# Reading a nanobody interface on an acyl-CoA thioester hydrolase

The target is an acyl-CoA thioester hydrolase from Marinilabiliaceae. The site spans strands, helices and loops, mixing aromatic and aliphatic side chains with acidic ones.

Target sequence: MRFSDVDGFGHINNGVYNDYYDLGRMYYMRDVLGWLPGDPARDDQLVVVHTETDFFRQIFLGQSIYVLTSVVDLGNRSLKMHQWLIEEGTDQPLSVCKSVMSCFRRSTGTSFPLPDEWRKAINNFETPR

Starting nanobody: QVQLVESGGGLVQAGGSLRLSCAASGFTIIRALVAWYRQAPGKEREWVAAIIPLSGDTRYADSVKGRFTISRDNAKNTVYLQMNSLKPEDTAVYYCNVIRIGSDPELERYWGQGTQVTVSA

Backbone model:
């Protein structure tokens, strides 16, 4: 946590919340899809096109947290995620973020259908057994 | 029907080791935040360790760092707590706690019934 990440009362600012959620999405894509967002070798990208964030409790400098990330819906050209910031030591939720990611090609800036391989990987991970 | 069954508790001398198990059914453990808590008689329940969904990153209370290890076996749908260098202060009922991530924005929390750990001097 950088010093610029806090306000004058020792609370982290809203931009820092977005950084945690961005990391959570990056880790999900790495661990479930096998690639990192923004890889210059890939033309096929997932990009965030919408987010909604609710804050339940303030987050303070020095507080340990973790981000949880789940894909909750797969569309034709997009997917929806729900994410939570969780307080270490109590496991209480601090915030929730709902987001939409869309499939875009770097070369054309146009959308494409969610590839079957991505859909399968996400379904295998998210489906209860 | 989410169920959590803790096992592996018992009586052990100080300096000894135990491995606790939390076997889960009704959901897939890799998608859950799983934590161990403990409660000694007359004291409040205390967070001990947690393992993060998907990544498997681990977190520990300061009182157990370096002595306890939380781990996950996805094939057995089970989380473990390896407890080494046990002290009388570790005596407590140990509870497995699960927070499920699902399609609903609300998180669901579940507790096991607990397993007793007793560390004699």
């Amino acid at each position: 946590m950088r010093f610029s990440d806090v306000d004058g009362f020792g609370h982290i600012n809203n931009g820092v919340y977005n950084d945690y959620y961005d990391l959570g999405r990056m880790y999900y894509m790495r661990d479930v899809l096998g690639w990192l967002p923004g890889d210059p070798a890939r033309d096929d990208q997932l990009v965030v096109v919408h987010t909604e964030t609710d804050f339940f409790r303030q987050i303070f400098l020095g507080q340990s947290i973790y981000v949880l990330t789940s894909v909750v819906d797969l569309g034709n050209r997009s997917l929806k995620m729900h994410q939570w910031l969780i307080e270490e030591g109590t496991d209480q939720p601090l915030s929730v973020c709902k987001s939409v990611m869309s499939c875009f090609r770097r070369s054309t800036g146009t959308s494409f259908p969610l590839p079957d391989e991505w859909r399968k990987a996400i379904n295998n991970f998210e489906t209860p057994r | 029907q989410v169920q959590l069954v803790e096992s592996g508790g018992g009586l052990v001398q100080a300096g000894g080791s135990l491995r606790l198990s939390c076997a889960a059914s009704g959901f897939t453990i890799i998608r859950a935040l799983v934590a161990w808590y403990r409660q000694a008689p007359g004291k409040e329940r205390e967070w001990v360790a947690a393992i993060i969904p998907l990544s498997g990153d681990t977190r520990y209370a300061d009182s157990v760092k370096g002595r306890f290890t939380i781990s996950r076996d996805n094939a057995k749908n089970t989380v473990y707590l390896q407890m080494n260098s046990l002290k009388p202060e570790d005596t407590a009922v140990y509870y497995c706690n699960v927070i499920r991530i699902g399609s609903d924005p609300e998180l669901e929390r579940y507790w096991g019934q607990g397993t007793q750990v007793t560390v004699s001097a």

All structures and binding outcomes here are computed rather than measured. Numbering is sequential along each chain, not an antibody scheme. Substitutions are always in the nanobody, and each mutant is made from and compared with the working design, the best so far.

## Thr28 to Ile, Gly102 to Asp

Is this mutant predicted to bind better or worse than the starting design? Far worse. Thr28 in CDR1 only grazes target Thr127, Pro128 and Arg129, and Gly102 in CDR3 has no steady partner. The mutant has no reliable pose, which such sparse contacts do not explain.

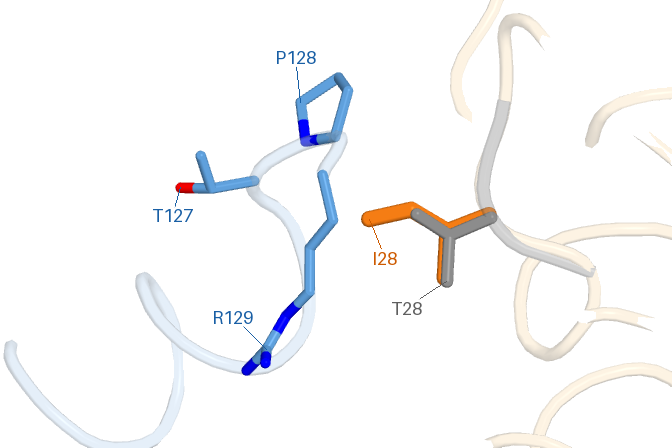
Thr28 to Ile, overlaid on the earlier pose near Thr127, Pro128 and Arg129, with the old side chain gray, the new orange and the target blue. In every panel, a dashed line is a polar contact in that particular model; the discussion ignores those that don't recur across predictions.

## Arg31 to Lys, Pro105 to His

Does predicted binding go down after these substitutions? Yes, sharply. Arg31 in CDR1 rests against target Phe125 and Glu126, hydrogen bonding to the latter's backbone. Pro105 in CDR3 meets target His82 and Lys98, and its backbone hydrogen bonds to Trp84. The mutant finds no dependable pose; shortening the first side chain or enlarging the second could be responsible.

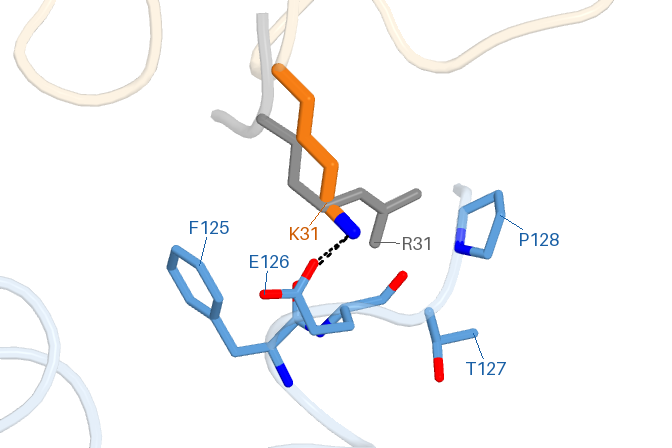
Arg31 to Lys, with target Phe125, Glu126 and Thr127.

## Leu33 to Val, Ile52 to Asp

How do these substitutions alter modelled recognition of the target? It worsens greatly. Leu33 in CDR1 and Ile52 in CDR2 both lean on target Tyr66, and Leu33 also reaches Asp91. No convincing pose remains. Valine may be too short, or aspartate may suit this aromatic, acid-flanked patch poorly.

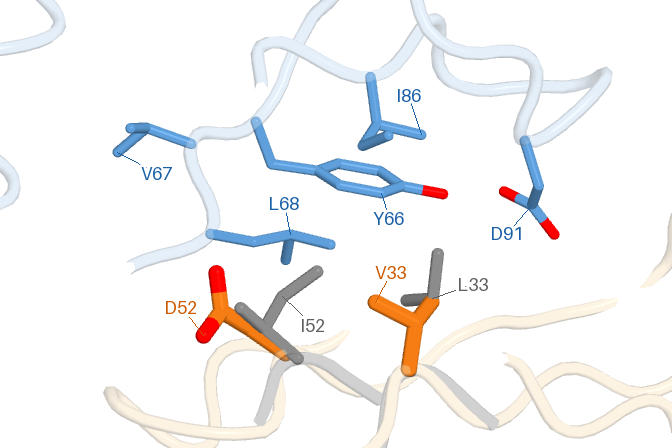
Leu33 to Val and Ile52 to Asp, overlaid on the earlier pose near target Tyr66 and Asp91.

## Arg31 to Leu, Arg59 to Lys

Would this mutant be expected to bind better or worse? Far worse, with no reliable pose. Leucine cannot make Arg31's hydrogen bond to the backbone of target Glu126. Arg59 in CDR2 touches target Tyr66 and forms a salt bridge with Glu88, which the shorter lysine may not reproduce. Their effects cannot be separated.

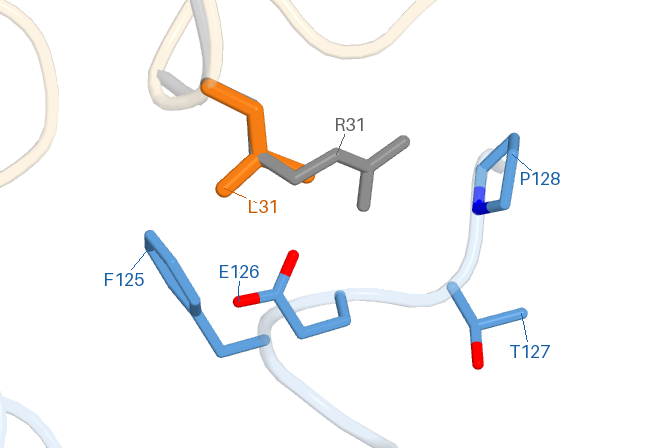
Arg31 to Leu, overlaid on the earlier pose near target Phe125 and Glu126.

## Arg31 to Val, Leu33 to Lys, Leu54 to Asn

Does predicted binding fall here? No, it rises greatly, and this mutant becomes the working design. Val31 keeps target Phe125 but releases Glu126. Lys33 still lies against target Tyr66 and turns simple contact with Asp91 into a salt bridge. In CDR2, Leu54 touches target Tyr28, Asp31, Val32 and Phe125; Asn54 instead meets Tyr27 and hydrogen bonds to Asp31 and, through its backbone, Arg30.

The pose shifts: nanobody Thr28, Ile30 and Pro53 gain contacts, while framework Tyr37 loses its hydrogen bonds to target Thr90 and Asp91. Better pairing with the target's acids plausibly helps, though no single substitution can be credited.

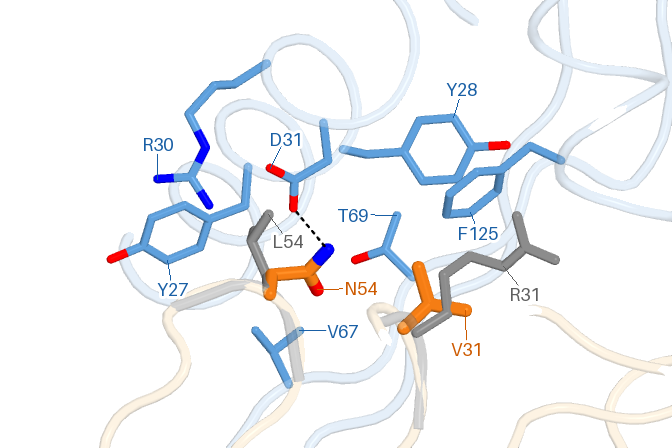
Leu54 to Asn and Arg31 to Val, with the old nanobody overlaid on the new pose near target Tyr27, Arg30, Asp31 and Phe125.

## Gly26 to Phe, Thr28 to Ser

What happens to modelled recognition with this pair? It is about the same, so the working design stands. In CDR1, Phe26 only brushes target Pro128, as glycine does. Ser28 keeps threonine's contact with target Phe125 but not its hydrogen bond to that residue's backbone. This edge seems fairly tolerant.

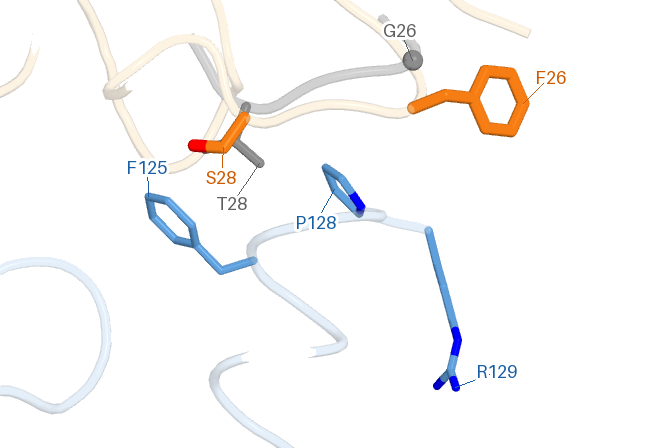
Thr28 to Ser and Gly26 to Phe, with target Phe125, Pro128 and Arg129.

## Gly26 to Pro, Ile30 to Lys

Is this mutant predicted to bind better or worse? Worse. Pro26 gains contact with target Arg129. Lys30 in CDR1 forms a salt bridge with target Asp31 but gives up isoleucine's contact with Phe125. Nanobody Asn54 also loses its hydrogen bond to Asp31, and Ser55 leaves target Tyr27. The new salt bridge may cost more than it brings.

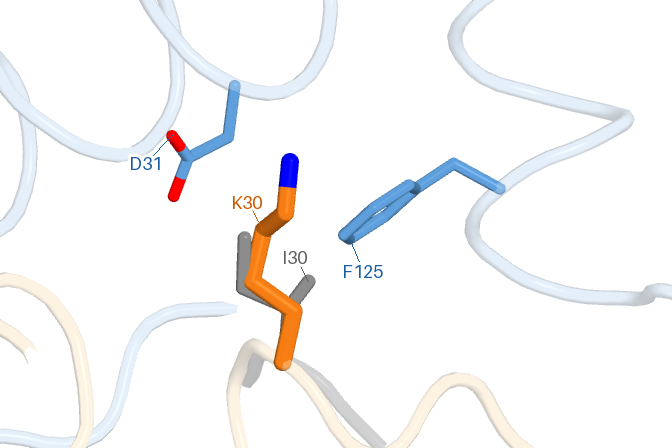
Ile30 to Lys, with target Asp31 and Phe125.

## Lys33 to Leu, Ser55 to Asn

Does expected binding drop after these substitutions? Yes, steeply. Leu33 trades target Tyr66 and the Asp91 salt bridge for Trp84 and Pro93. In CDR2, Ser55 rests on target Tyr27, whereas Asn55 merely skims Arg129. The pose shifts, undoing the contacts gained by nanobody Thr28, Ile30 and Pro53. Losing the charge pair is a likely cause, though Asn55 may contribute.

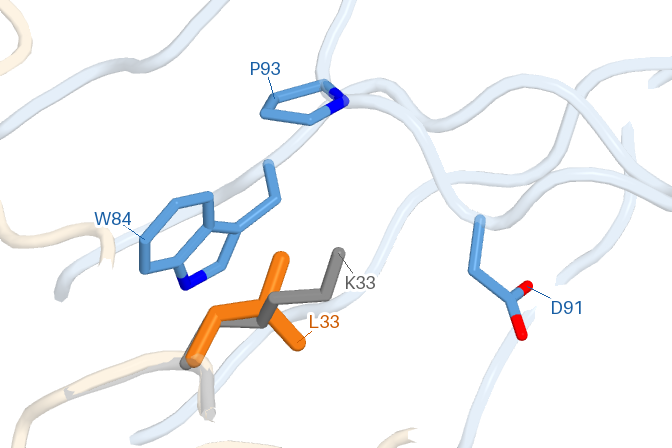
Lys33 to Leu, with the old nanobody overlaid on the new pose near target Trp84, Asp91 and Pro93.

## Ser55 to Ala, Pro105 to Gly

How does this pair affect modelled recognition? It improves, and both substitutions join the working design. Ala55 keeps the contact with target Tyr27, so the hydroxyl seems dispensable. Gly105 retains the backbone hydrogen bond to target Trp84 and adds one to His82. Glycine's flexibility and free backbone NH may help CDR3 settle, although the pair is only tested together.

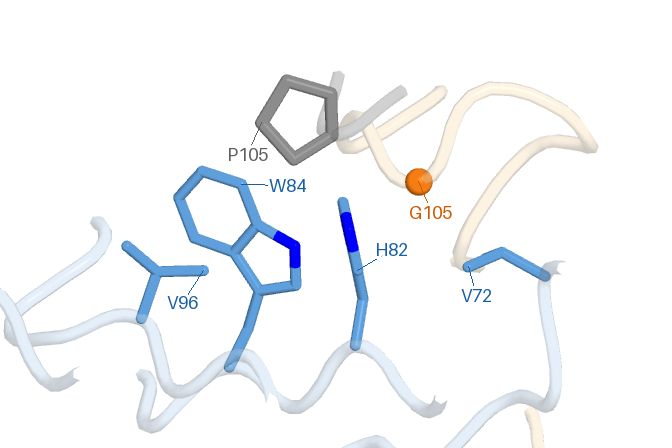
Pro105 to Gly, with target Val72, His82, Trp84 and Val96.

## Arg100 to Glu, Gly105 to Gln, Glu106 to Lys

Would these CDR3 substitutions make predicted binding better or worse? Far worse, in a different pose. Position 100 goes from grazing target Leu68 to grazing Leu23 and Arg30. Gln105 abandons target His82 and Trp84, touching Tyr27 and Leu68 and hydrogen bonding to Val67 and Thr69. Where Glu106 brushes target Trp84, Lys106 meets Tyr66 and pairs with Glu88. These new bonds apparently cannot replace the old arrangement.

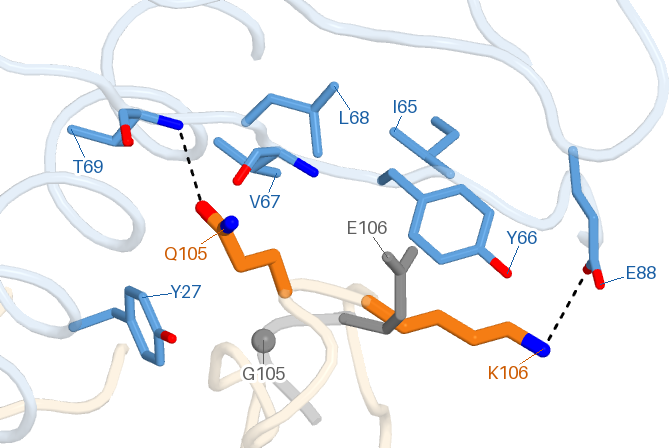
Gly105 to Gln and Glu106 to Lys, with the old nanobody overlaid on the new pose near target Tyr27, Tyr66, Val67 and Glu88.

## Lys33 to Tyr, Ile52 to Val, Leu107 to Asn

Does predicted binding decline with these three? Yes, greatly, and no trustworthy pose emerges. Tyrosine cannot form Lys33's salt bridge with target Asp91. Ile52, which touches target Tyr66 and Glu88, is shortened, and Leu107 in CDR3 turns polar where it lies against target Trp84, Ile86 and Pro93. Any of these could matter.

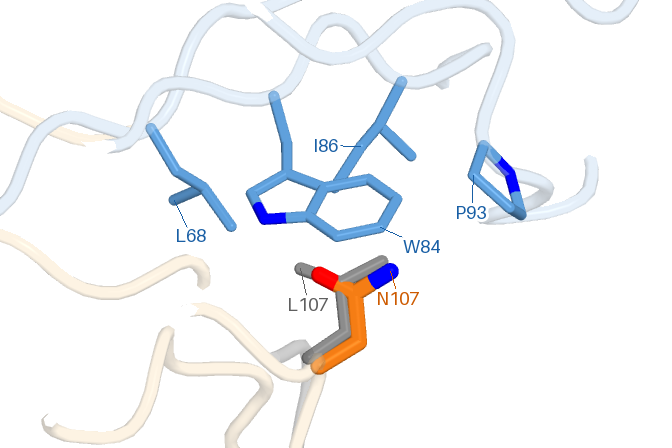
Leu107 to Asn, overlaid on the earlier pose near target Trp84, Ile86 and Pro93.

## Ile52 to Val, Leu107 to Asn

How does modelled recognition change with just these two? It worsens greatly, even with Lys33 intact. Val52 keeps target Tyr66 but loses Glu88, and Asn107 hardly reaches Leu68, Trp84 and Ile86. The pose shifts, breaking hydrogen bonds from nanobody Gly105 to target His82 and from Arg109 to the Asp91 backbone. Leucine probably anchors CDR3 on this hydrophobic patch, though Val52 may share the blame.

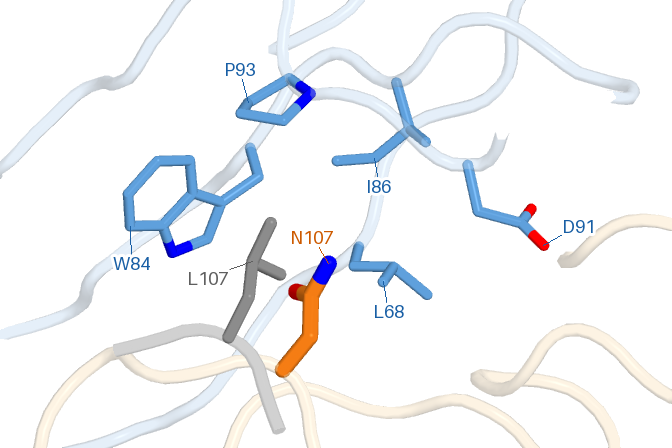
Leu107 to Asn, with target Leu68, Trp84, Ile86 and Pro93.

## Val31 to Leu, Ile99 to Val

Is this mutant expected to bind better or worse? Better, and it becomes the working design. Leu31 keeps target Phe125 and also reaches Tyr28, suggesting a fuller hydrophobic fit. Val99 in CDR3 touches target Asp91 as isoleucine does. Leu31 fares badly earlier, alongside Lys59 in the starting design, so its value may depend on pose and accompanying substitutions.

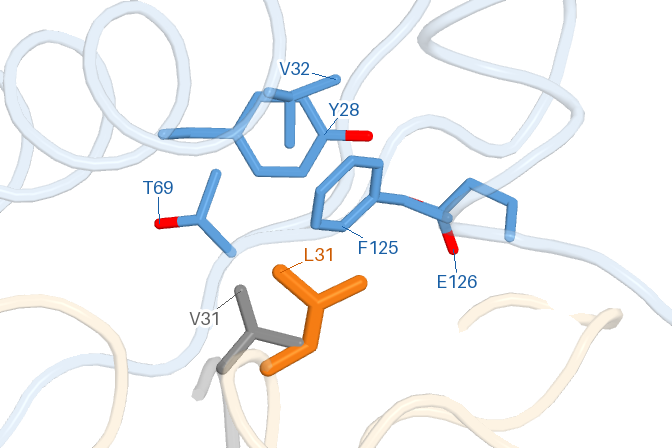
Val31 to Leu, with target Tyr28, Val32 and Phe125.

## Lys33 to Leu, Glu108 to Asp

Does predicted binding go down here? Yes, sharply, leaving no reliable pose. Glu108 in CDR3 has no steady target contact, whereas Lys33 holds target Tyr66 and Asp91. Suspicion again falls on the lost salt bridge, although Asp108 could disturb the loop.

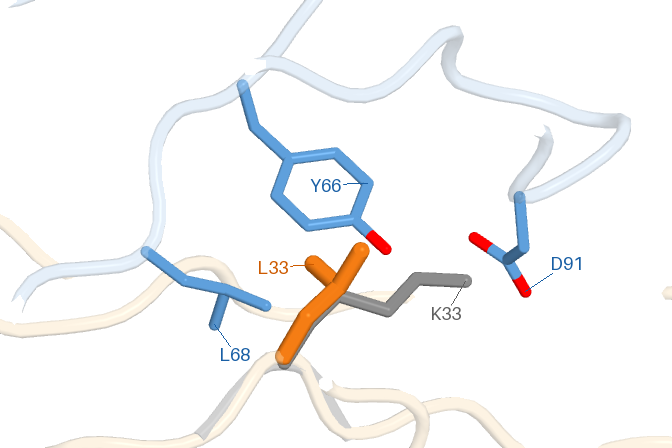
Lys33 to Leu, overlaid on the earlier pose near target Tyr66, Leu68 and Asp91.

## Leu31 to Asp, Ala55 to Ile

How do these substitutions alter modelled recognition? It worsens greatly, with no dependable pose. Aspartate brings a negative charge to where Leu31 meets target Tyr28 and Phe125, and isoleucine adds bulk where Ala55 meets target Tyr27. Either could spoil the fit.

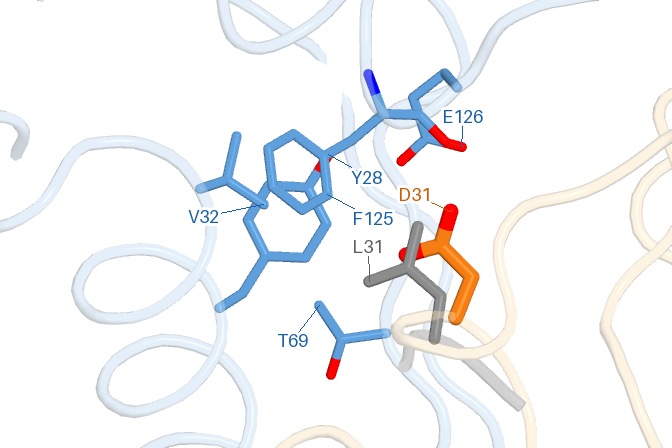
Leu31 to Asp, overlaid on the earlier pose near target Tyr28, Val32 and Phe125.

## What this target wants

The best design carries Leu31, Lys33, Asn54, Ala55, Val99 and Gly105. It is predicted to bind far better than the starting nanobody, with a confidently modelled interface.

Final nanobody: QVQLVESGGGLVQAGGSLRLSCAASGFTIILAKVAWYRQAPGKEREWVAAIIPNAGDTRYADSVKGRFTISRDNAKNTVYLQMNSLKPEDTAVYYCNVVRIGSDGELERYWGQGTQVTVSA

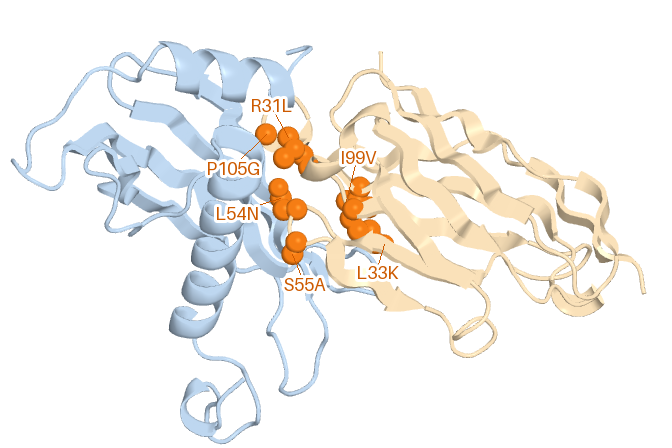
The final complex, with the target pale blue, the nanobody pale orange and side chains that differ from the start as orange spheres.

The predictions favor hydrophobic side chains on the target's aromatic and aliphatic patches: nanobody Ile30 and Leu31 on Phe125, Ile52 and Pro53 on Tyr66, Ile101 on Leu68 and Trp84, and Leu107 on Trp84, Ile86 and Pro93. They also favor a partner for each of three target acids: Lys33 for Asp91, Arg59 for Glu88 and neutral Asn54 for Asp31. Small residues suit position 55, beside target Tyr27, and position 105, where glycine's backbone bonds to His82 and Trp84.

Since substitutions always come in groups, the cautions are inferences. The predictions argue against removing the charge at position 33, placing aspartate at 31 or 52 or asparagine at 107, enlarging 55 or 105, and gaining a salt bridge at the expense of existing packing.